Fitting a helical minibinder to a carrier domain

The target, a carrier domain-containing protein from Alphaproteobacteria, poses a problem of mixed chemistry. Its mostly helical site offers methionines, a phenylalanine and other nonpolar side chains, with acidic residues close by. A binder has to cover the greasy surface while accommodating carboxylates that are costly to pull out of water.

Target sequence: MTLTLQQLRADIAAIIEQDASAIGDGDNLIDLGLDSMRVMNLAVQWEEQGVPLDFADLIEVPTVAGLWAIVEQRQG

Starting minibinder, 70 residues: SMTPKEQVQAALRHTRASLDVARRAYRFFKKIADADPGNEGARAEVEKLERYLASLSRREVALADLDRRL

Here is the predicted structure of the unmutated complex.
Amino acid sequence: MTLTLQQLRADIAAIIEQDASAIGDGDNLIDLGLDSMRVMNLAVQWEEQGVPLDFADLIEVPTVAGLWAIVEQRQG
Amino acid sequence: SMTPKEQVQAALRHTRASLDVARRAYRFFKKIADADPGNEGARAEVEKLERYLASLSRREVALADLDRRL
Repeated sequence: MTLTLQQLRADIAAIIEQDASAIGDGDNLIDLGLDSMRVMNLAVQWEEQGVPLDFADLIEVPTVAGLWAIVEQRQG
Repeated sequence: SMTPKEQVQAALRHTRASLDVARRAYRFFKKIADADPGNEGARAEVEKLERYLASLSRREVALADLDRRL
């Protein structure tokens, strides 16, 4: 229902198959392995959960910190 | 534990969510490719998404039919 930063980081880490500890908040997720299929899969997961992030957000703001800022602003 | 009908309905919801996301991704890359015909990366993504959308559409039809039968 409400996404936390910890959950956001865990979801991203799982989809790119890395430890959450290996992902810096400012790291470019595309560079870490977040390809287009993984972006789509993650966007589907979040859509099903009602998380207020979509495909365009992931492509345009590919960092944990950036995506979290969007979530904070959209979660109510 | 889920019944077979409930399992099909969950798969149908997932497939429909996948279609929605894939259509948005398609429109995103299509806009880039149309604006810059020399962008081979964007064109490759469009072609990939066209195949994926076709596959998802076939799956959605099959699951919708199964849902009606259960």

Every structure and outcome here comes from computation, and none has been measured. Each step mutates the baseline, meaning the best design so far, and is compared with it. Mutations are always in the binder.

Step 1. Modeling suggests that with D20Y the binder keeps about the same affinity. An acid on helix 1 becomes an aromatic residue, but neither version can be placed reliably on the target, so there are no contacts to compare. The start remains the baseline.

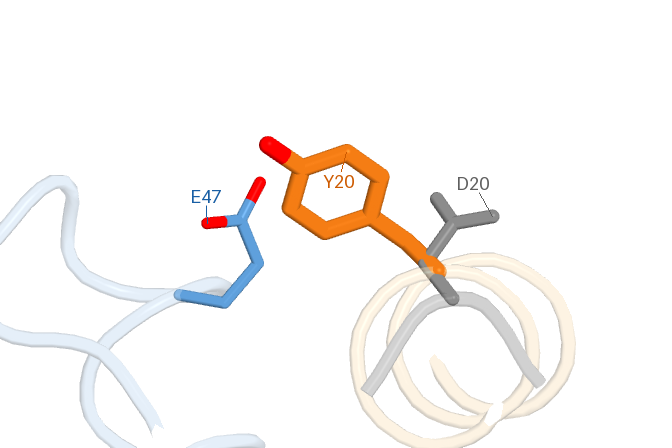
D20Y near target E47, with the old side chain in gray, the new one in orange and the target in blue. Only one of the repeated predictions is pictured each time, with dashes for its possible hydrogen bonds; the description keeps to bonds found in a majority of the models.

Step 2. Next is A25R, and predicted affinity worsens. A methyl group on helix 1 gives way to a long, charged side chain. The binding geometry is uncertain before and after, which leaves the cause open, and A25 stays.

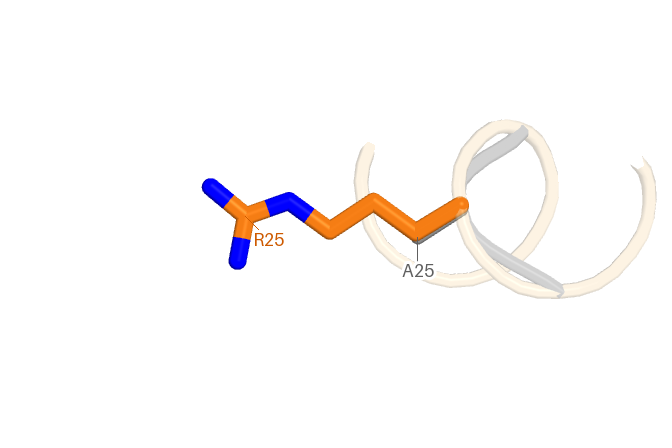
A25R, with the old binder laid onto the new pose and no target residue close enough to draw.

Step 3. For L49W, computed affinity is flat. Tryptophan adds a broad ring to helix 2, yet the extra nonpolar surface does not bring a well-defined complex. The mutation is set aside.

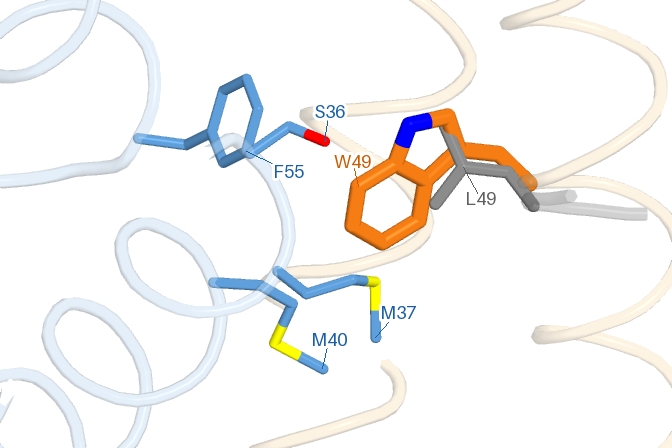
L49W with target S36, M37, M40 and F55.

Step 4. The E45I variant is predicted to bind less strongly. Isoleucine removes a charge and a hydrogen-bond acceptor from helix 2. Either might matter, but without a dependable pose that is only a guess. The baseline keeps E45.

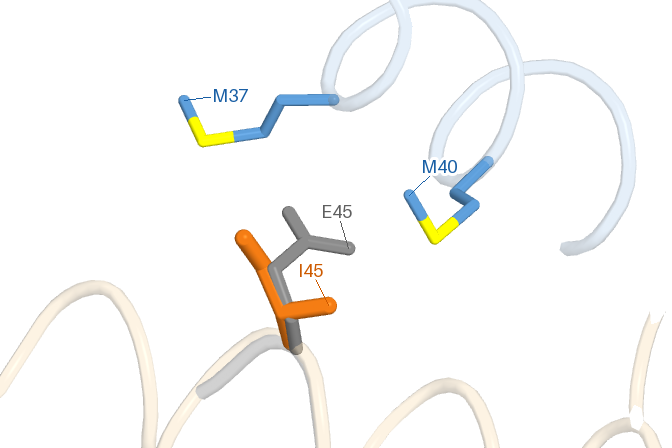
E45I with target M37 and M40, the old binder laid onto the new pose.

Step 5. Modeling suggests that with A25R+F29N the binder loses affinity. Both mutations make helix 1 more polar, and the binder's placement remains unresolved. Since A25R is unfavorable alone, the pair says little about F29N, and neither is kept.

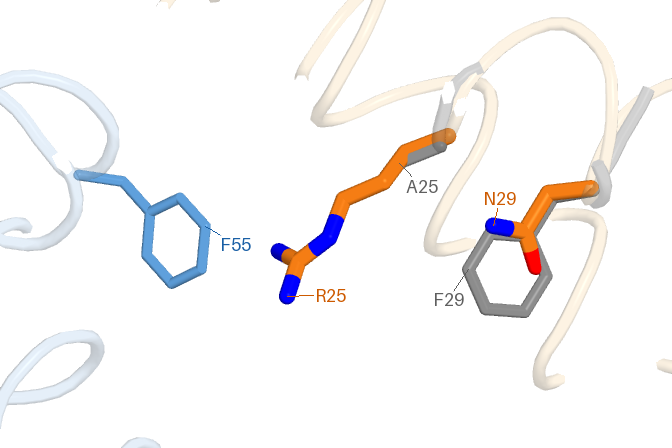
A25R+F29N with target F55, the old binder laid onto the new pose.

Step 6. Next is D20R, and predicted affinity improves greatly. The binder now takes a well-defined position, with R20 lying against target E47 and forming a salt bridge to it. Aspartate would likely repel that glutamate. Neutral tyrosine also removes the acid and makes little difference, so the positive charge and reach of arginine appear to be what count. D20R enters the baseline.

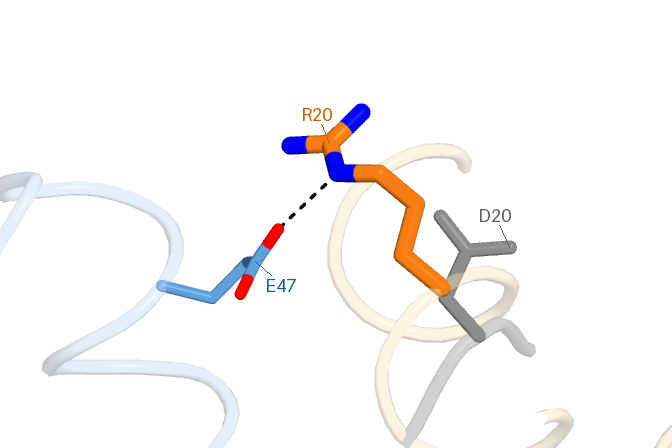
D20R with target E47.

Step 7. For A17F, computed affinity is sharply down. In the baseline, A17 on helix 1 rests against target E47, whereas the variant has no reliable docking position. The ring plausibly needs more room than this close approach allows, so alanine stays.

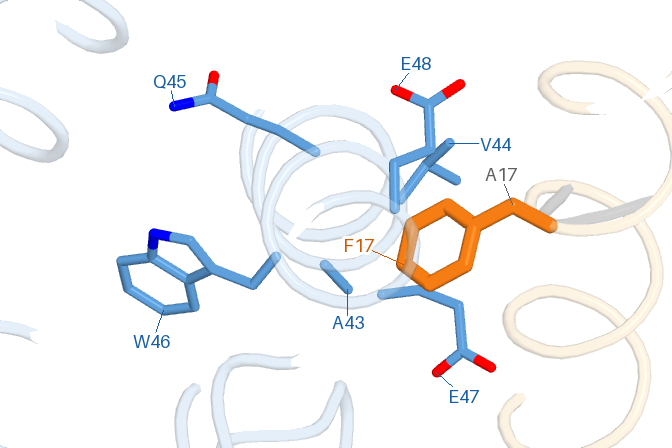
A17F laid onto the earlier design's pose, with target residues A43 through E48.

Step 8. The L49V variant is predicted to bind more strongly. Leucine on helix 2 only grazes target M40, while the smaller valine sits against it. Elsewhere, binder A25, F29 and K48 gain contact with target M40, S36 and M37, respectively. Binder R20 and V21 give up their packing against target E47, and binder F28 leaves target A56. The shorter side chain seems to let the binder settle toward the methionines, which bulky tryptophan would not be expected to do. L49V is carried forward.

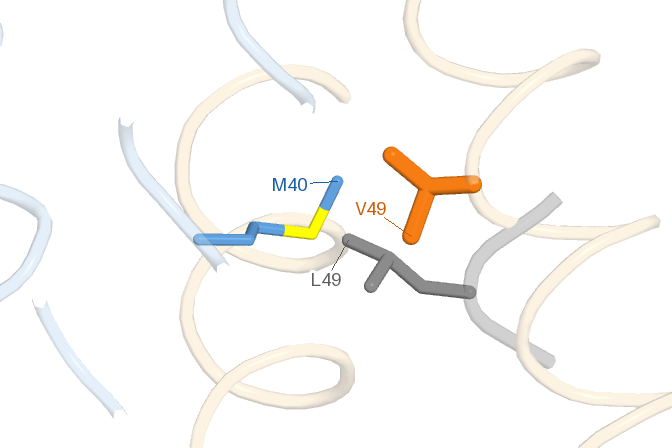
L49V with target M40.

Step 9. Modeling suggests that with R24Q+F28Y the binder gains affinity. On helix 1, R24 surrenders a salt bridge to target E47, and the glutamine lightly brushes target D54 and F55. Tyrosine covers target F55, I59 and E60, just as phenylalanine does. Its hydroxyl may suit the acidic edge of that patch, and a second arginine at target E47 may be dispensable, but neither mutation can be credited separately. Both join the baseline.

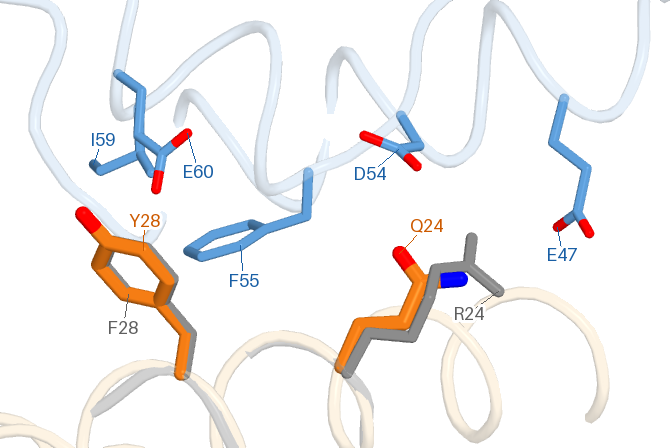
R24Q+F28Y with target E47, D54, F55, I59 and E60.

Step 10. Next is S55E, and predicted affinity is maintained. Neither serine nor glutamate at this helix 2 position makes lasting contact with the target, so the added charge probably stays clear of the site's acids. The baseline is unchanged.

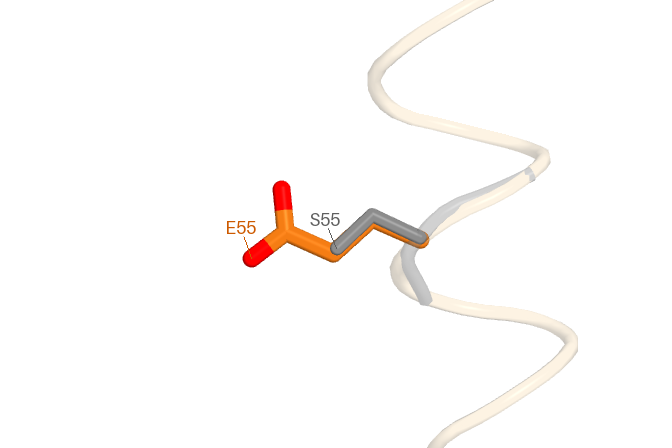
S55E, with no target residue close enough to draw.

Step 11. For D67E, computed affinity stays level. The mutation lengthens an acid by one methylene near the end of helix 2, where neither version steadily engages the target. Little would be expected from so mild a change, and it is not kept.

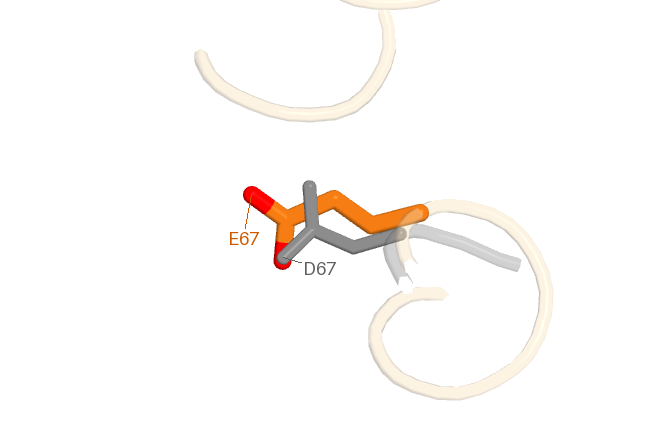
D67E, with no target residue within drawing distance.

Step 12. The H14D variant is predicted to bind about as strongly as the baseline. Histidine on helix 1 hydrogen-bonds to target E48, and aspartate replaces that bond with two negative charges close together. Meanwhile, binder Y28 gains a hydrogen bond to target E60, and binder F29 meets target I59. These gains may offset the local penalty. H14 remains.

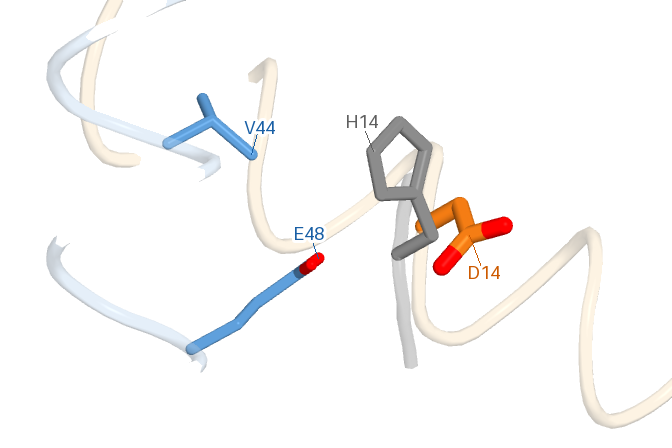
H14D with target V44 and E48.

Step 13. Modeling suggests that with Q24S+Y52M the binder loses affinity. Serine keeps a glancing contact with target F55 but no longer reaches target D54. On helix 2, Y52 spans target M37 and M40, whereas methionine holds only M40. Reduced coverage of the methionine pair is a reasonable explanation, although the two mutations are not tested apart. Both are dropped.

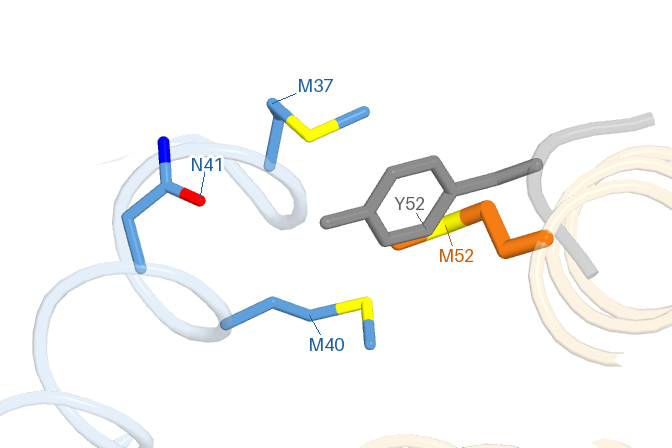
Y52M with target M37, M40 and N41.

Step 14. Next is A25V, and predicted affinity worsens greatly. Valine touches target M40 and F55 just as alanine does, but the surrounding interface shifts. Binder F29 loses its contact with target S36, binder E45 loses its hydrogen bond to the same serine, and binder Y52 comes off target M37. New contacts form from binder A17 to target E47 and E48, and from binder R20 to target E47. The two extra methyl groups seem to act as a wedge, tilting the binder toward those acids. A25 is retained.

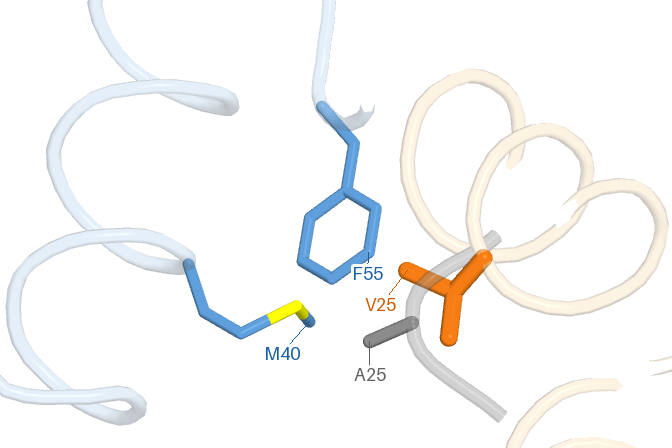
A25V with target M40 and F55.

Step 15. For Y28N, computed affinity falls steeply. Tyrosine lies across target F55, I59 and E60, while asparagine reaches only F55. A short, polar amide apparently cannot replace the broad face of a ring on this patch, so Y28 stays.

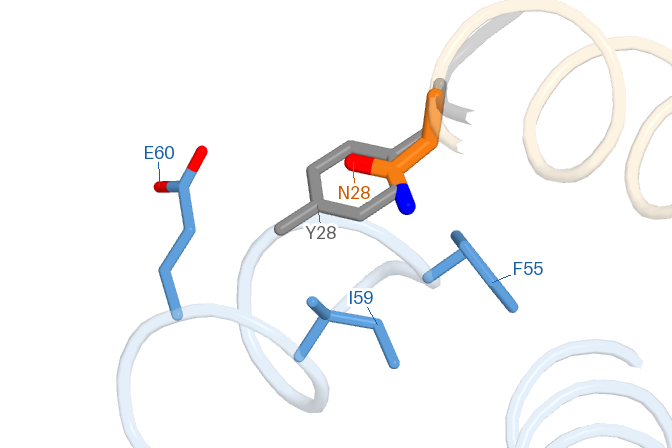
Y28N with target F55, I59 and E60.

Step 16. The A25Y+Y28N variant is predicted to bind far less strongly. In the baseline, these positions together cover target M40, F55, I59 and E60, but the variant cannot be placed with any certainty. A ring at position 25 does not make up for the one lost at 28, and it probably crowds a spot where even valine is costly. Neither mutation is kept.

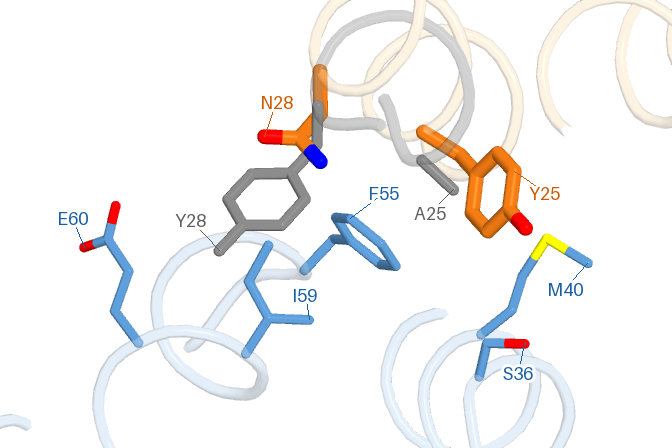
A25Y+Y28N with target S36, M40, F55, I59 and E60.

Step 17. Modeling suggests that with Y28W the binder retains its affinity. Tryptophan covers target F55, I59 and E60 and adds a hydrogen bond to E60. That bond brings no clear benefit, perhaps because water already serves the glutamate well. The baseline keeps tyrosine.

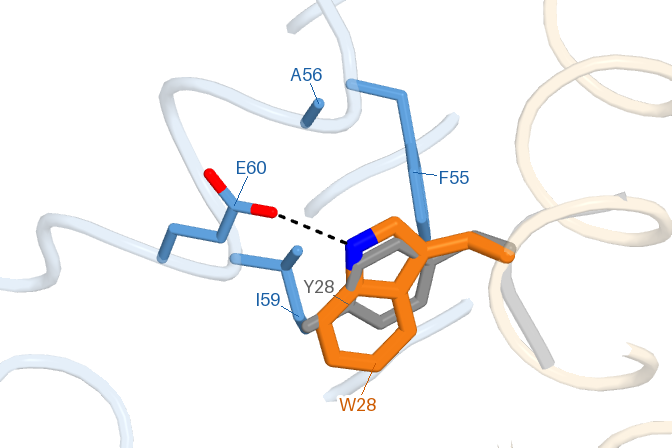
Y28W with target F55, A56, I59 and E60.

The best design overall is the one from step 9, carrying D20R+R24Q+F28Y+L49V. It has a confidently modeled interface and is predicted to bind far better than the start.

Final sequence: SMTPKEQVQAALRHTRASLRVARQAYRYFKKIADADPGNEGARAEVEKVERYLASLSRREVALADLDRRL

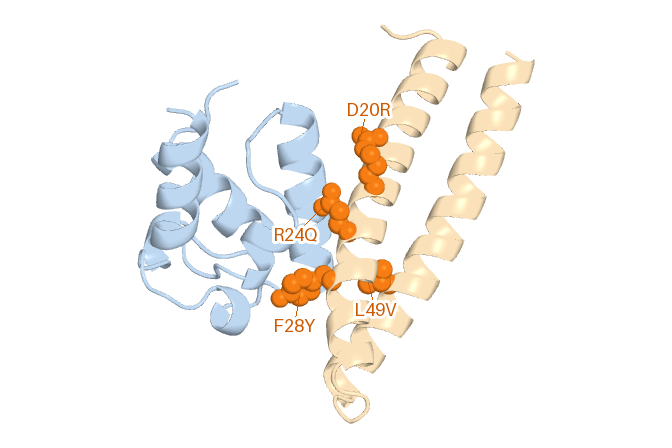
The whole final complex, with the target in pale blue, the binder in pale orange and the side chains that differ from the start as orange spheres.

Along the site's acidic edge, the predictions favor arginine at binder position 20, paired with target E47. Binder H14 hydrogen-bonds to target E48, though that interaction appears replaceable. On the nonpolar surface they favor an aromatic ring at binder position 28 across target F55, I59 and E60, with tyrosine and tryptophan faring alike. Binder V21 covers target M40, A43 and V44, while binder F29 meets target S36 and F55.

From helix 2, the favored design sets a compact valine at position 49 against target M40 and a tyrosine at 52 across target M37 and M40. Binder E45 and K48 supply hydrogen bonds to target S36.

The predictions argue against enlarging the alanines at binder positions 17 and 25, and against trading the ring at 28 for a short polar group. Mutations away from the interface, at binder positions 55 and 67, offer little. What this target appears to want is a positive charge facing its E47, broad rings over its nonpolar patches, and small side chains wherever the binder's helices come close.